Designing a minibinder for a Paenibacillus RimI-like enzyme

The surface this binder covers combines an exposed strand edge, a patch of leucines and a rim of charged side chains. It belongs to the ribosomal protein S18 acetylase RimI-like enzyme of Paenibacillus. Every structure and binding outcome here is computed, not measured.

Target sequence: MALRIYTLQTLQETALWREAFAKGGLDRPIGYYADCFEANRGGTRITVLAEADGAIAGCGHVLKASGYALFREAGIAEVNDLNVLPEFRRRGVGGRLLDELEAIASRRYAPIGLGVGLDASYVPAQRMYANRGYGPDDRGLRLVRAPVEPGGLDRTADRLLYWAKALSAK

Starting binder, 65 residues: MSEKKKEELYKELKKEVLKYFPDITEEEVKFLFAVLYNPFPKKSGDDGSLKFRFKDDVLNIDVIE

Predicted starting complex, target first:
């Protein structure tokens, strides 16, 4: 599989992303893709796309200012909306996207974190995150009601655990 | 950790979490208990006491000696 990971920079890339996600059954609310493009241009969001064998296979984002207040106050960037289209799952695409998102966060000297859901449907994501060192910090487990996402993206989980991973500064 | 101790800690966790998240499900409580006492990746056993702090809409749950 020829896999390329790149940062969203153009409206053409945004359109390809939307088209692929619509066809793959993971379409986002109307306006989400345009809002992400504008946030990328404004520097508040960095969106990466995965292209496998010439087709969009997945996406992920780093939010500079997390919607979770404790992350925002602590300067912890948030990985958000990390998704792989069904036909590309279990081929390492999610891990490659997360590698790039972590590299982006490291270059900006920010730790990175994310919210994970609490039921069986989230177990594969939870396992990947835990194996990469995401988890509670020395202050224990933090359970929160899921915050409202910018851009109208609705979460499927009502409650989240916010896990963080400290990244090496360069 | 004995099964009796495990059951006591589980009941304590459930009671406290329900105070702040009254719509939480049994599946979610079981998952929280597992993460606190058998996290991914698995570590050496821990049978410590639970400590709870609720502030700014965050329930912080810790296992202490």
């Amino acid at each position: 599989m020829a896999l390329r990971i790149y940062t969203l920079q153009t409206l053409q890339e945004t359109a390809l992303w939307r088209e692929a996600f619509a066809k793959g059954g993971l379409d986002r609310p109307i306006g989400y893709y345009a809002d992400c493009f504008e946030a990328n241009r404004g520097g508040t969001r960095i969106t990466v796309l995965a292209e496998a064998d010439g087709a969009i296979a997945g996406c992920g984002h780093v939010l500079k200012a997390s919607g979770y207040a404790l992350f925002r106050e602590a300067g912890i960037a948030e990985v958000n909306d990390l998704n792989v289209l069904p036909e590309f799952r279990r081929r390492g695409v999610g891990g490659r996207l997360l590698d790039e998102l972590e590299a982006i966060a490291s270059r900006r000297y920010a730790p990175i974190g994310l919210g994970v859901g609490l039921d069986a449907s989230y177990v594969p994501a939870q396992r990947m995150y835990a194996n990469r060192g995401y988890g509670p910090d020395d202050r224990g487990l933090r359970l929160v009601r899921a915050p409202v996402e910018p851009g109208g993206l609705d979460r499927t989980a009502d409650r989240l655990l916010y896990w963080a991973k400290a990244l090496s500064a360069k | 950790m004995s099964e009796k101790k495990k059951e006591e800690l589980y009941k304590e966790l459930k009671k406290e979490v329900l105070k702040y998240f009254p719509d939480i499900t049994e599946e979610e409580v079981k998952f929280l208990f597992a993460v606190l006492y058998n996290p991914f990746p698995k570590k050496s056993g821990d049978d410590g006491s639970l400590k709870f702090r609720f502030k700014d809409d965050v329930l912080n749950i810790d296992v202490i000696e």

At the start, the binder's second strand pairs with target Leu141 and Leu143, its second helix covers target Leu118, Leu141 and Leu161, and a loop meets target Arg159. Residues numbered up to 65 below are the binder's, and higher numbers are the target's. Each trial alters the current lead, initially the starting design, and its changes are kept only if predicted binding improves.

Q: I'm curious: do p.Glu27Gln, p.Glu28Arg and p.Leu59Phe leave the target bound more firmly?

A: No, far less firmly, by prediction. In the second helix, Glu27 hydrogen-bonds to the backbone of target Ala120, and Glu28 forms a salt bridge with Arg159. The variant cannot be placed reliably. Arginine at 28 may repel Arg159, though the other changes could also contribute.

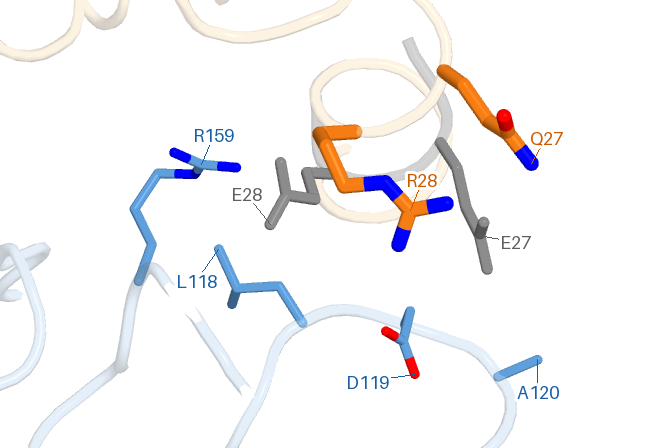
Changes p.Glu28Arg and p.Glu27Gln on the earlier pose, with old side chains gray, new ones orange, and target Leu118, Asp119, Ala120 and Arg159 blue. Each close-up shows one of several predicted models, with close polar atoms joined by dashes; some don't hold up in repeat predictions, and the text doesn't count them.

Q: Is p.Glu28Trp with p.Leu59Met and p.Ile61Trp an upgrade over the current lead?

A: No, it's a large predicted downgrade. Leu59 and Ile61 pair with the target strand through their backbones, and Glu28 supplies a charge that tryptophan lacks. No dependable arrangement emerges, perhaps because the salt bridge goes and bulky rings crowd the interface.

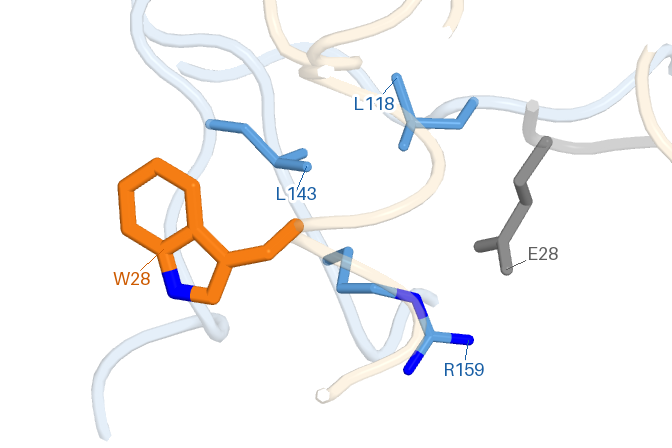
Change p.Glu28Trp on the earlier pose, beside target Leu118, Leu143 and Arg159.

Q: What's the binding outcome of p.Asp57Phe with p.Val58Gly?

A: A large predicted reduction. Loop residue Asp57 only grazes the target, but Val58 in the second strand rests against Leu70, Arg142 and Val144. The variant's position is uncertain. Glycine removes that side chain and may loosen the strand.

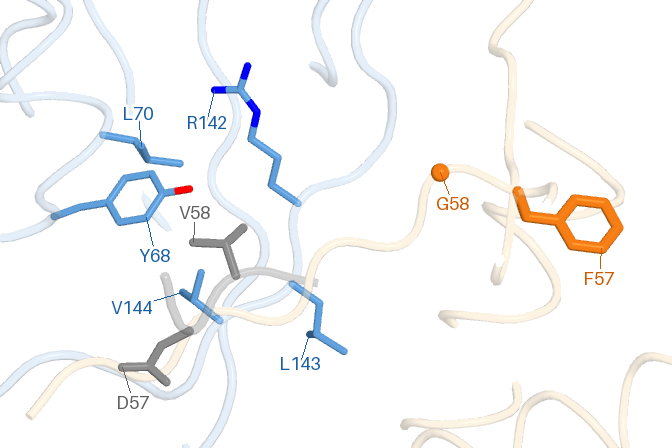
Changes p.Val58Gly and p.Asp57Phe on the earlier pose, near target Leu70, Arg142 and Val144.

Q: What do p.Arg53Glu and p.Val58His do to binding?

A: They weaken it in the prediction. Position 53, in the first strand, has no lasting target contact either way. His58 merely brushes target Tyr68, Leu70, Leu143 and Val144, suggesting that compact, strand-favoring valine fits better.

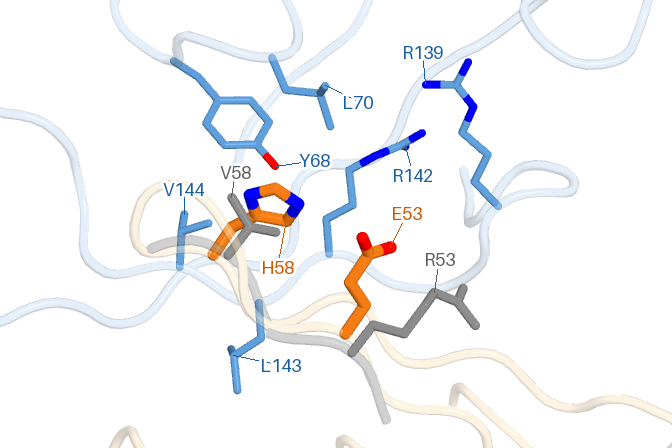
Changes p.Val58His and p.Arg53Glu, with target Tyr68, Leu70, Arg142 and Val144.

Q: Would a variant with p.Tyr20Trp and p.Phe31Leu bind less well than the current lead?

A: Yes, it is expected to bind less well. Trp20, in the first helix, gains a backbone hydrogen bond to target Arg145. In the second helix, Leu31 trades phenylalanine's contacts with Leu118, Gln126 and Leu161 for Asp119, while Leu32 shifts from Leu118 and Leu161 to Leu141. That rearrangement may cost more than it returns.

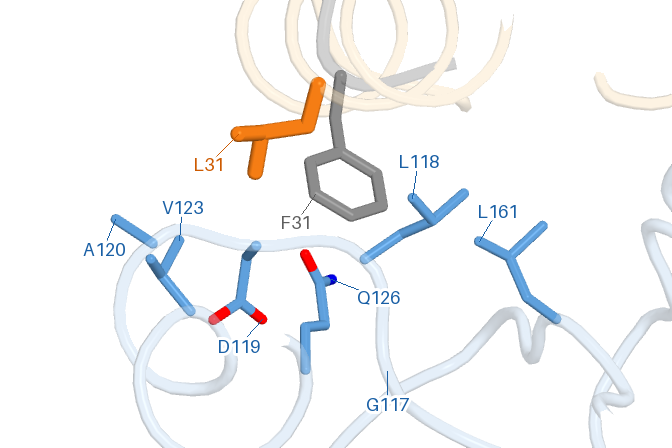
Change p.Phe31Leu among target Leu118, Asp119, Gln126 and Leu161.

Q: I'd appreciate your insight: do p.Ile24Glu and p.Leu32Tyr make the binder hold on more firmly?

A: No, much less firmly, as modelled. Loop residue Ile24 lies against target Arg159, and Leu32 nestles among Leu118, Leu143 and Leu161. The new contacts are uncertain, but tyrosine may be too large and polar for that patch.

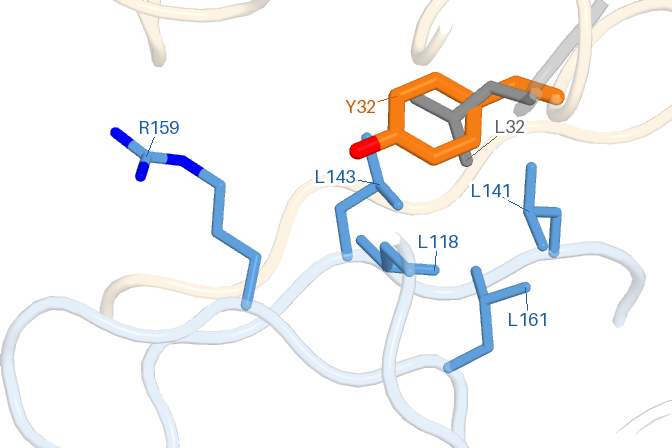
Change p.Leu32Tyr among target Leu118, Leu141, Leu143 and Leu161.

Q: Is p.Phe31Asp with p.Leu59Asn an upgrade?

A: No, it's a steep computed downgrade, with no trustworthy placement. Aspartate would put a negative charge where Phe31 meets target leucines, close to Asp119. Asparagine favors strands less than leucine and could unsettle the pairing with Leu143.

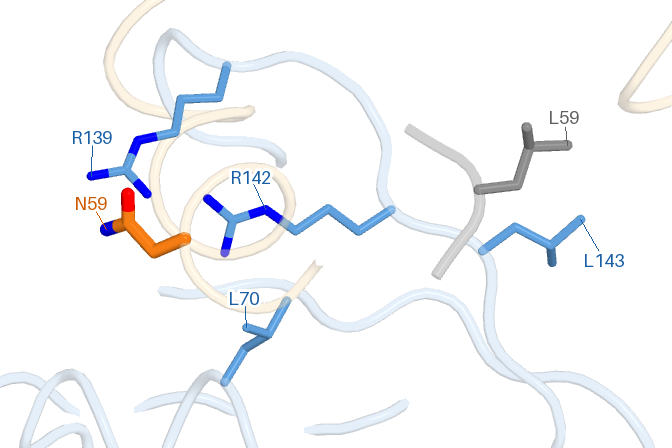
Change p.Leu59Asn on the earlier pose, near target Arg142 and Leu143.

Q: What's the binding outcome of p.Leu32Val, p.Asp57Tyr and p.Leu59Tyr?

A: A sharp predicted reduction. How the variant sits is unresolved. Valine is shorter and less suited to a helix than Leu32, so it may fall short of the target's leucines, while the tyrosines add bulk around the strand pairing.

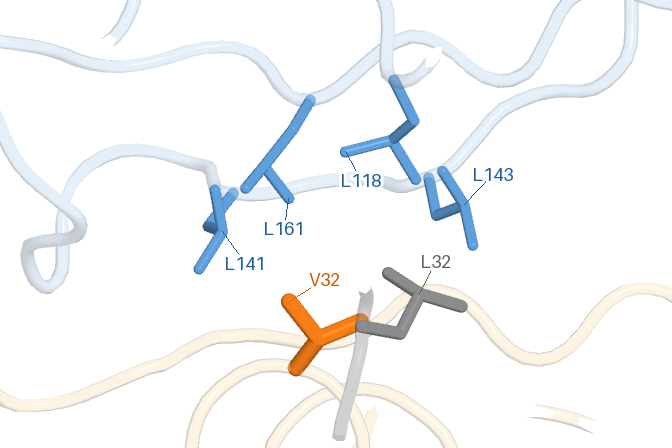
Change p.Leu32Val, with target Leu118, Leu141, Leu143 and Leu161.

Q: What do p.Val17Thr, p.Asp23Val and p.Glu28Asn do to binding?

A: They are predicted to weaken it. Val17, in the first helix, only skims target Leu143, but Asp23 and Glu28 both form salt bridges with Arg159. Losing those charges is a plausible cause, although the variant's contacts cannot be read reliably.

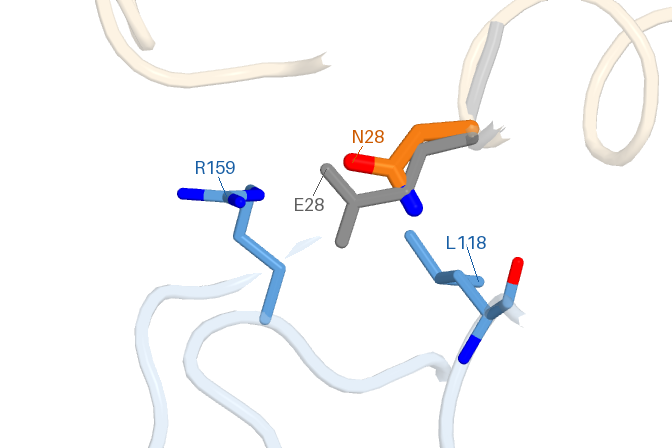
Change p.Glu28Asn on the earlier pose, beside target Leu118 and Arg159.

Q: Would a variant with p.Ile24Phe and p.Asn60Glu bind less well?

A: Yes, far less well in the prediction, which finds no settled arrangement. A rigid ring may not fit where Ile24 meets target Arg159. Strand residue Asn60 lightly touches Arg139 and Arg142, but offering them an acid does not rescue this pair.

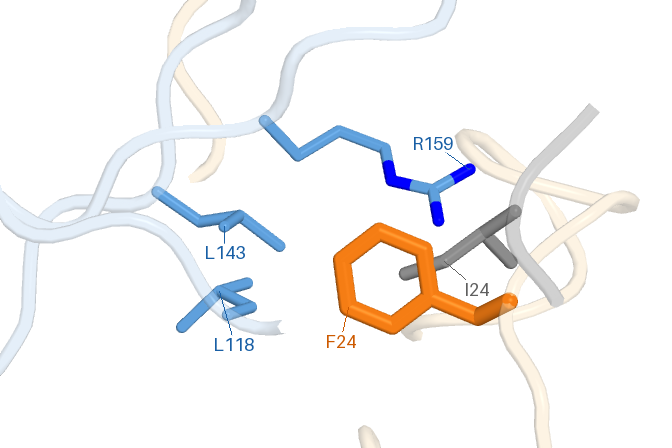
Change p.Ile24Phe near target Leu118, Leu143 and Arg159.

Q: I wonder, is the target held more firmly with p.Phe21Lys and p.Asp23Ser?

A: No, the computed hold is far weaker. Loop residue Phe21 lies against target Leu143, Val144, Arg145 and Arg159. The variant's placement is doubtful, but lysine would bring positive charge between those arginines just as serine removes a salt bridge.

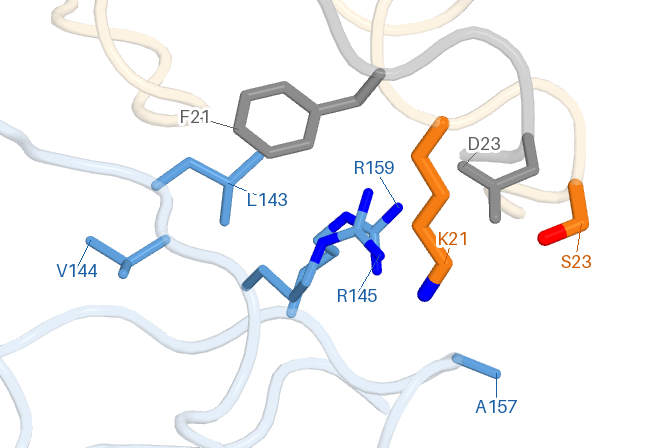
Changes p.Phe21Lys and p.Asp23Ser, with target Leu143, Arg145 and Arg159.

Q: Is p.Phe21Trp with p.Leu59Tyr an upgrade over the current lead?

A: No, it's a major predicted downgrade, without a convincing complex. Both side chains grow near target Leu143, so crowding is possible. Keeping position 21 aromatic is not enough in this combination.

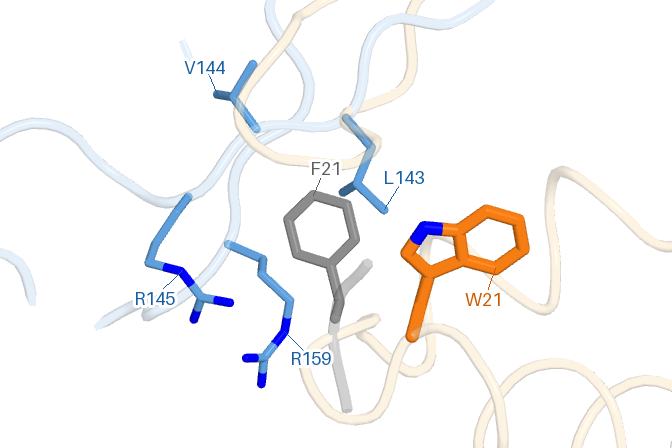
Change p.Phe21Trp on the earlier pose, near target Leu143, Arg145 and Arg159.

Q: What's the binding outcome of p.Phe31Asn with p.Val35Ile?

A: A predicted improvement, and this becomes the current lead. Asn31 replaces phenylalanine's packing with a hydrogen bond to the backbone of target Leu118. Ile35, a helical turn along, keeps valine's contact with Leu141 using a larger side chain. A neutral polar group may suit the patch's edge, but neither change is tested alone.

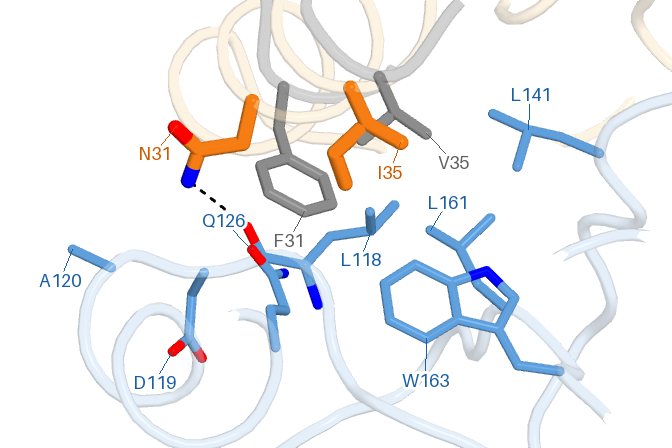
Changes p.Phe31Asn and p.Val35Ile, with target Leu118, Gln126, Leu141 and Trp163.

Q: What do p.Glu28Leu and p.Pro41Ala do to binding?

A: They greatly weaken predicted binding and leave the binder's position unclear. Pro41, in the second helix, has no regular target contact. Leucine at 28 could still touch target Leu118 but cannot form a salt bridge with Arg159, again suggesting that the charge matters.

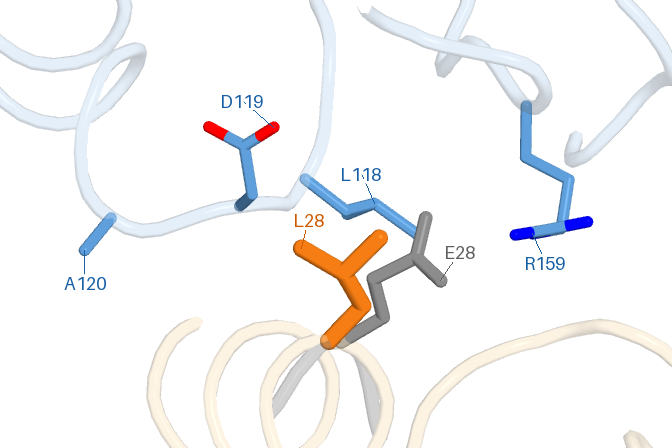
Change p.Glu28Leu on the earlier pose, beside target Leu118, Asp119 and Arg159.

Q: Would a variant with p.Leu32Asn and p.Phe40Ile bind less well than the current lead?

A: Yes, much less well, as computed. In the lead's second helix, Leu32 meets target Leu118 and Phe40 meets Trp163. The variant has no reliable fit. Making the first polar and shrinking the second probably erodes nonpolar contact.

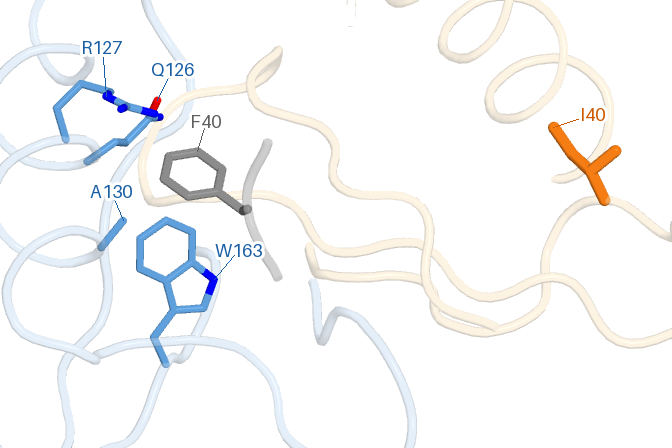
Change p.Phe40Ile on the earlier pose, near target Gln126, Arg127, Ala130 and Trp163.

Q: I'm curious: do p.Pro41Leu, p.Gly48Thr and p.Phe54Trp leave the target bound more firmly?

A: Yes, more firmly by prediction, and all are carried forward. Position 41 and loop position 48 make no lasting target contact before or after, while Trp54 in the first strand just reaches Arg145. Elsewhere, Glu28 gains contact with Asp119, Leu32 with Leu141 and Phe40 with Asp138, and Asp62 leaves Gly140. Replacing proline and glycine may steady the binder, but direct contacts explain little here.

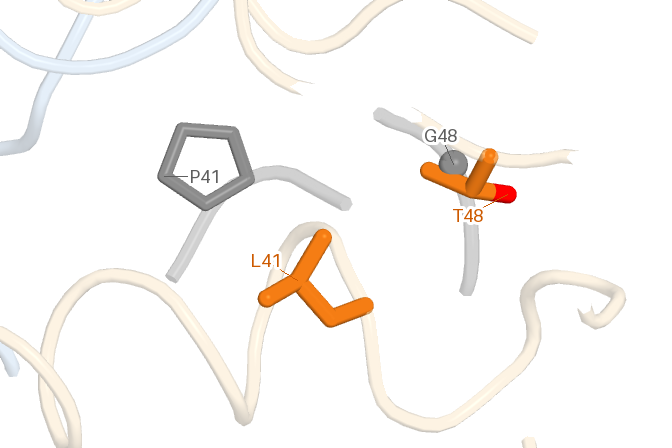
Changes p.Pro41Leu and p.Gly48Thr, with the old binder laid onto the new pose and no target residue near enough to draw.

Q: Is p.Asn31Gln with p.Leu32Met and p.Asp62Ala an upgrade?

A: No, it's a large modelled downgrade. Gln31 hydrogen-bonds to target Gln126 instead of the Leu118 backbone, and Met32 reaches Leu143 instead of Leu161. Alanine removes the salt bridge that strand residue Asp62 now makes with Arg142. Glu28 also loses Asp119 and Ile35 loses Leu161, so the damage may be cumulative.

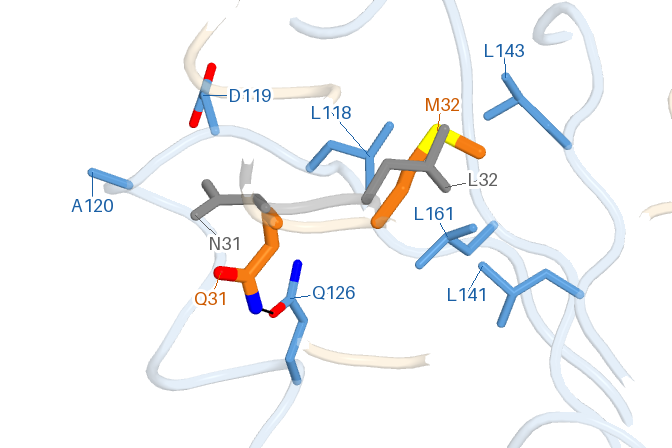
Changes p.Leu32Met and p.Asn31Gln, with target Leu118, Gln126, Leu143 and Leu161.

Q: What's the binding outcome of p.Glu27Leu with p.Phe40His?

A: A predicted reduction. Leu27 loses glutamate's hydrogen bond to the backbone of target Ala120. His40 gains one to the Asp137 backbone and still touches Asp138 and Gly140, but gives up phenylalanine's contacts with Pro136 and Arg139. The new bond apparently does not cover the losses.

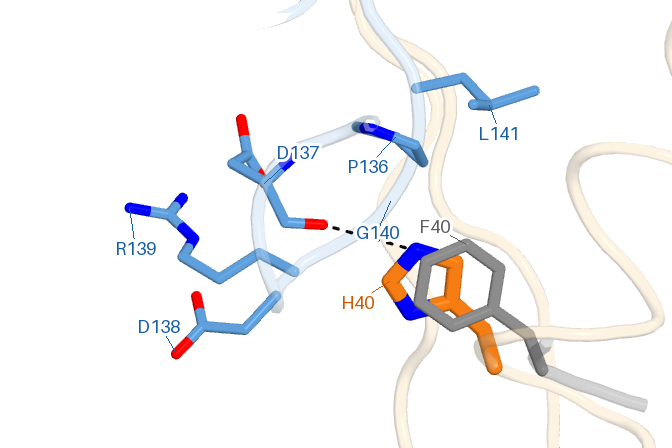
Change p.Phe40His beside target Pro136 through Leu141.

Q: What do p.Ala34Gly and p.Pro39Lys do to binding?

A: They strengthen predicted binding, and both are kept. In the second helix, position 34 stays clear of the target, while Lys39 reaches Pro136, which proline did not. Asn31 now rests against Leu118 and hydrogen-bonds to Gln126, and Phe40 gains Leu141, though Ile35 loses Leu161. Removing proline may let the helix settle better, but glycine's share is unknown.

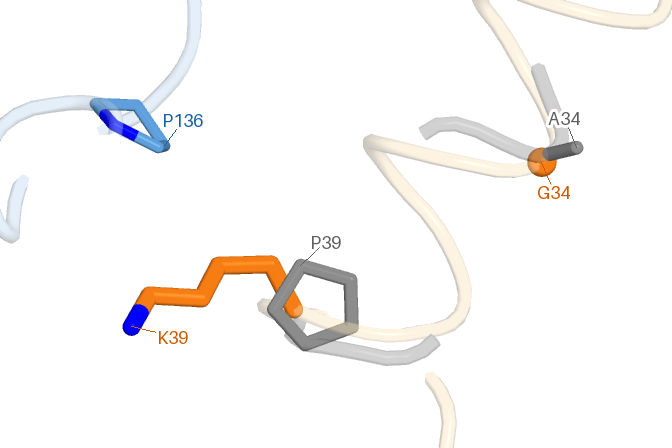
Changes p.Pro39Lys and p.Ala34Gly, with target Pro136.

This design is the best overall and is predicted to bind far better than the start, with a confidently modelled interface. It carries p.Phe31Asn, p.Ala34Gly, p.Val35Ile, p.Pro39Lys, p.Pro41Leu, p.Gly48Thr and p.Phe54Trp.

Final binder: MSEKKKEELYKELKKEVLKYFPDITEEEVKNLFGILYNKFLKKSGDDTSLKFRWKDDVLNIDVIE

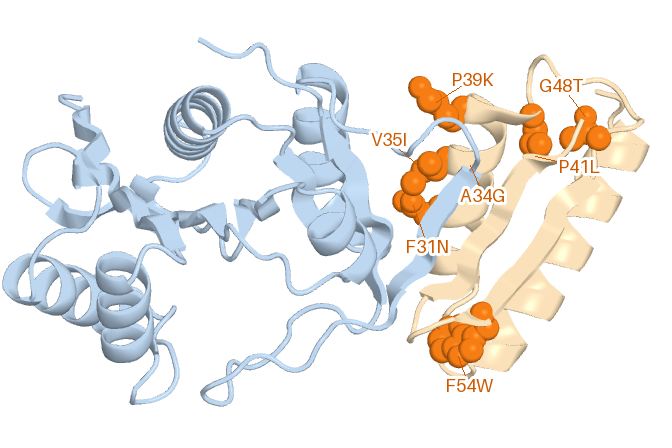
The whole final complex, with the target pale blue, the binder pale orange and side chains that differ from the start as orange spheres.

The predictions favor a binder that extends the target's sheet. Binder Asp57, Leu59, Ile61 and Val63 pair through their backbones with target Arg145, Leu143, Leu141 and Arg139, supported by a compact Val58. Aliphatic side chains at binder positions 32, 35 and 36 cover the leucine patch, flanked by phenylalanines at 21 and 40. At the patch's edge, small, neutral Asn31 does well alongside Ile35.

Around the rim, the predictions favor acids facing the target's arginines: Asp23 and Glu28 for Arg159, Asp57 for Arg145 and Asp62 for Arg142, with Glu27 bonding to the Ala120 backbone. They also favor the combinations that remove prolines from the binder's second helix. They argue against neutralizing or reversing Glu28, replacing Phe21, Ile24, Leu32 or Phe40, and putting glycine or bulky rings into the pairing strand. Because every trial combines changes, these preferences for individual positions remain inferences.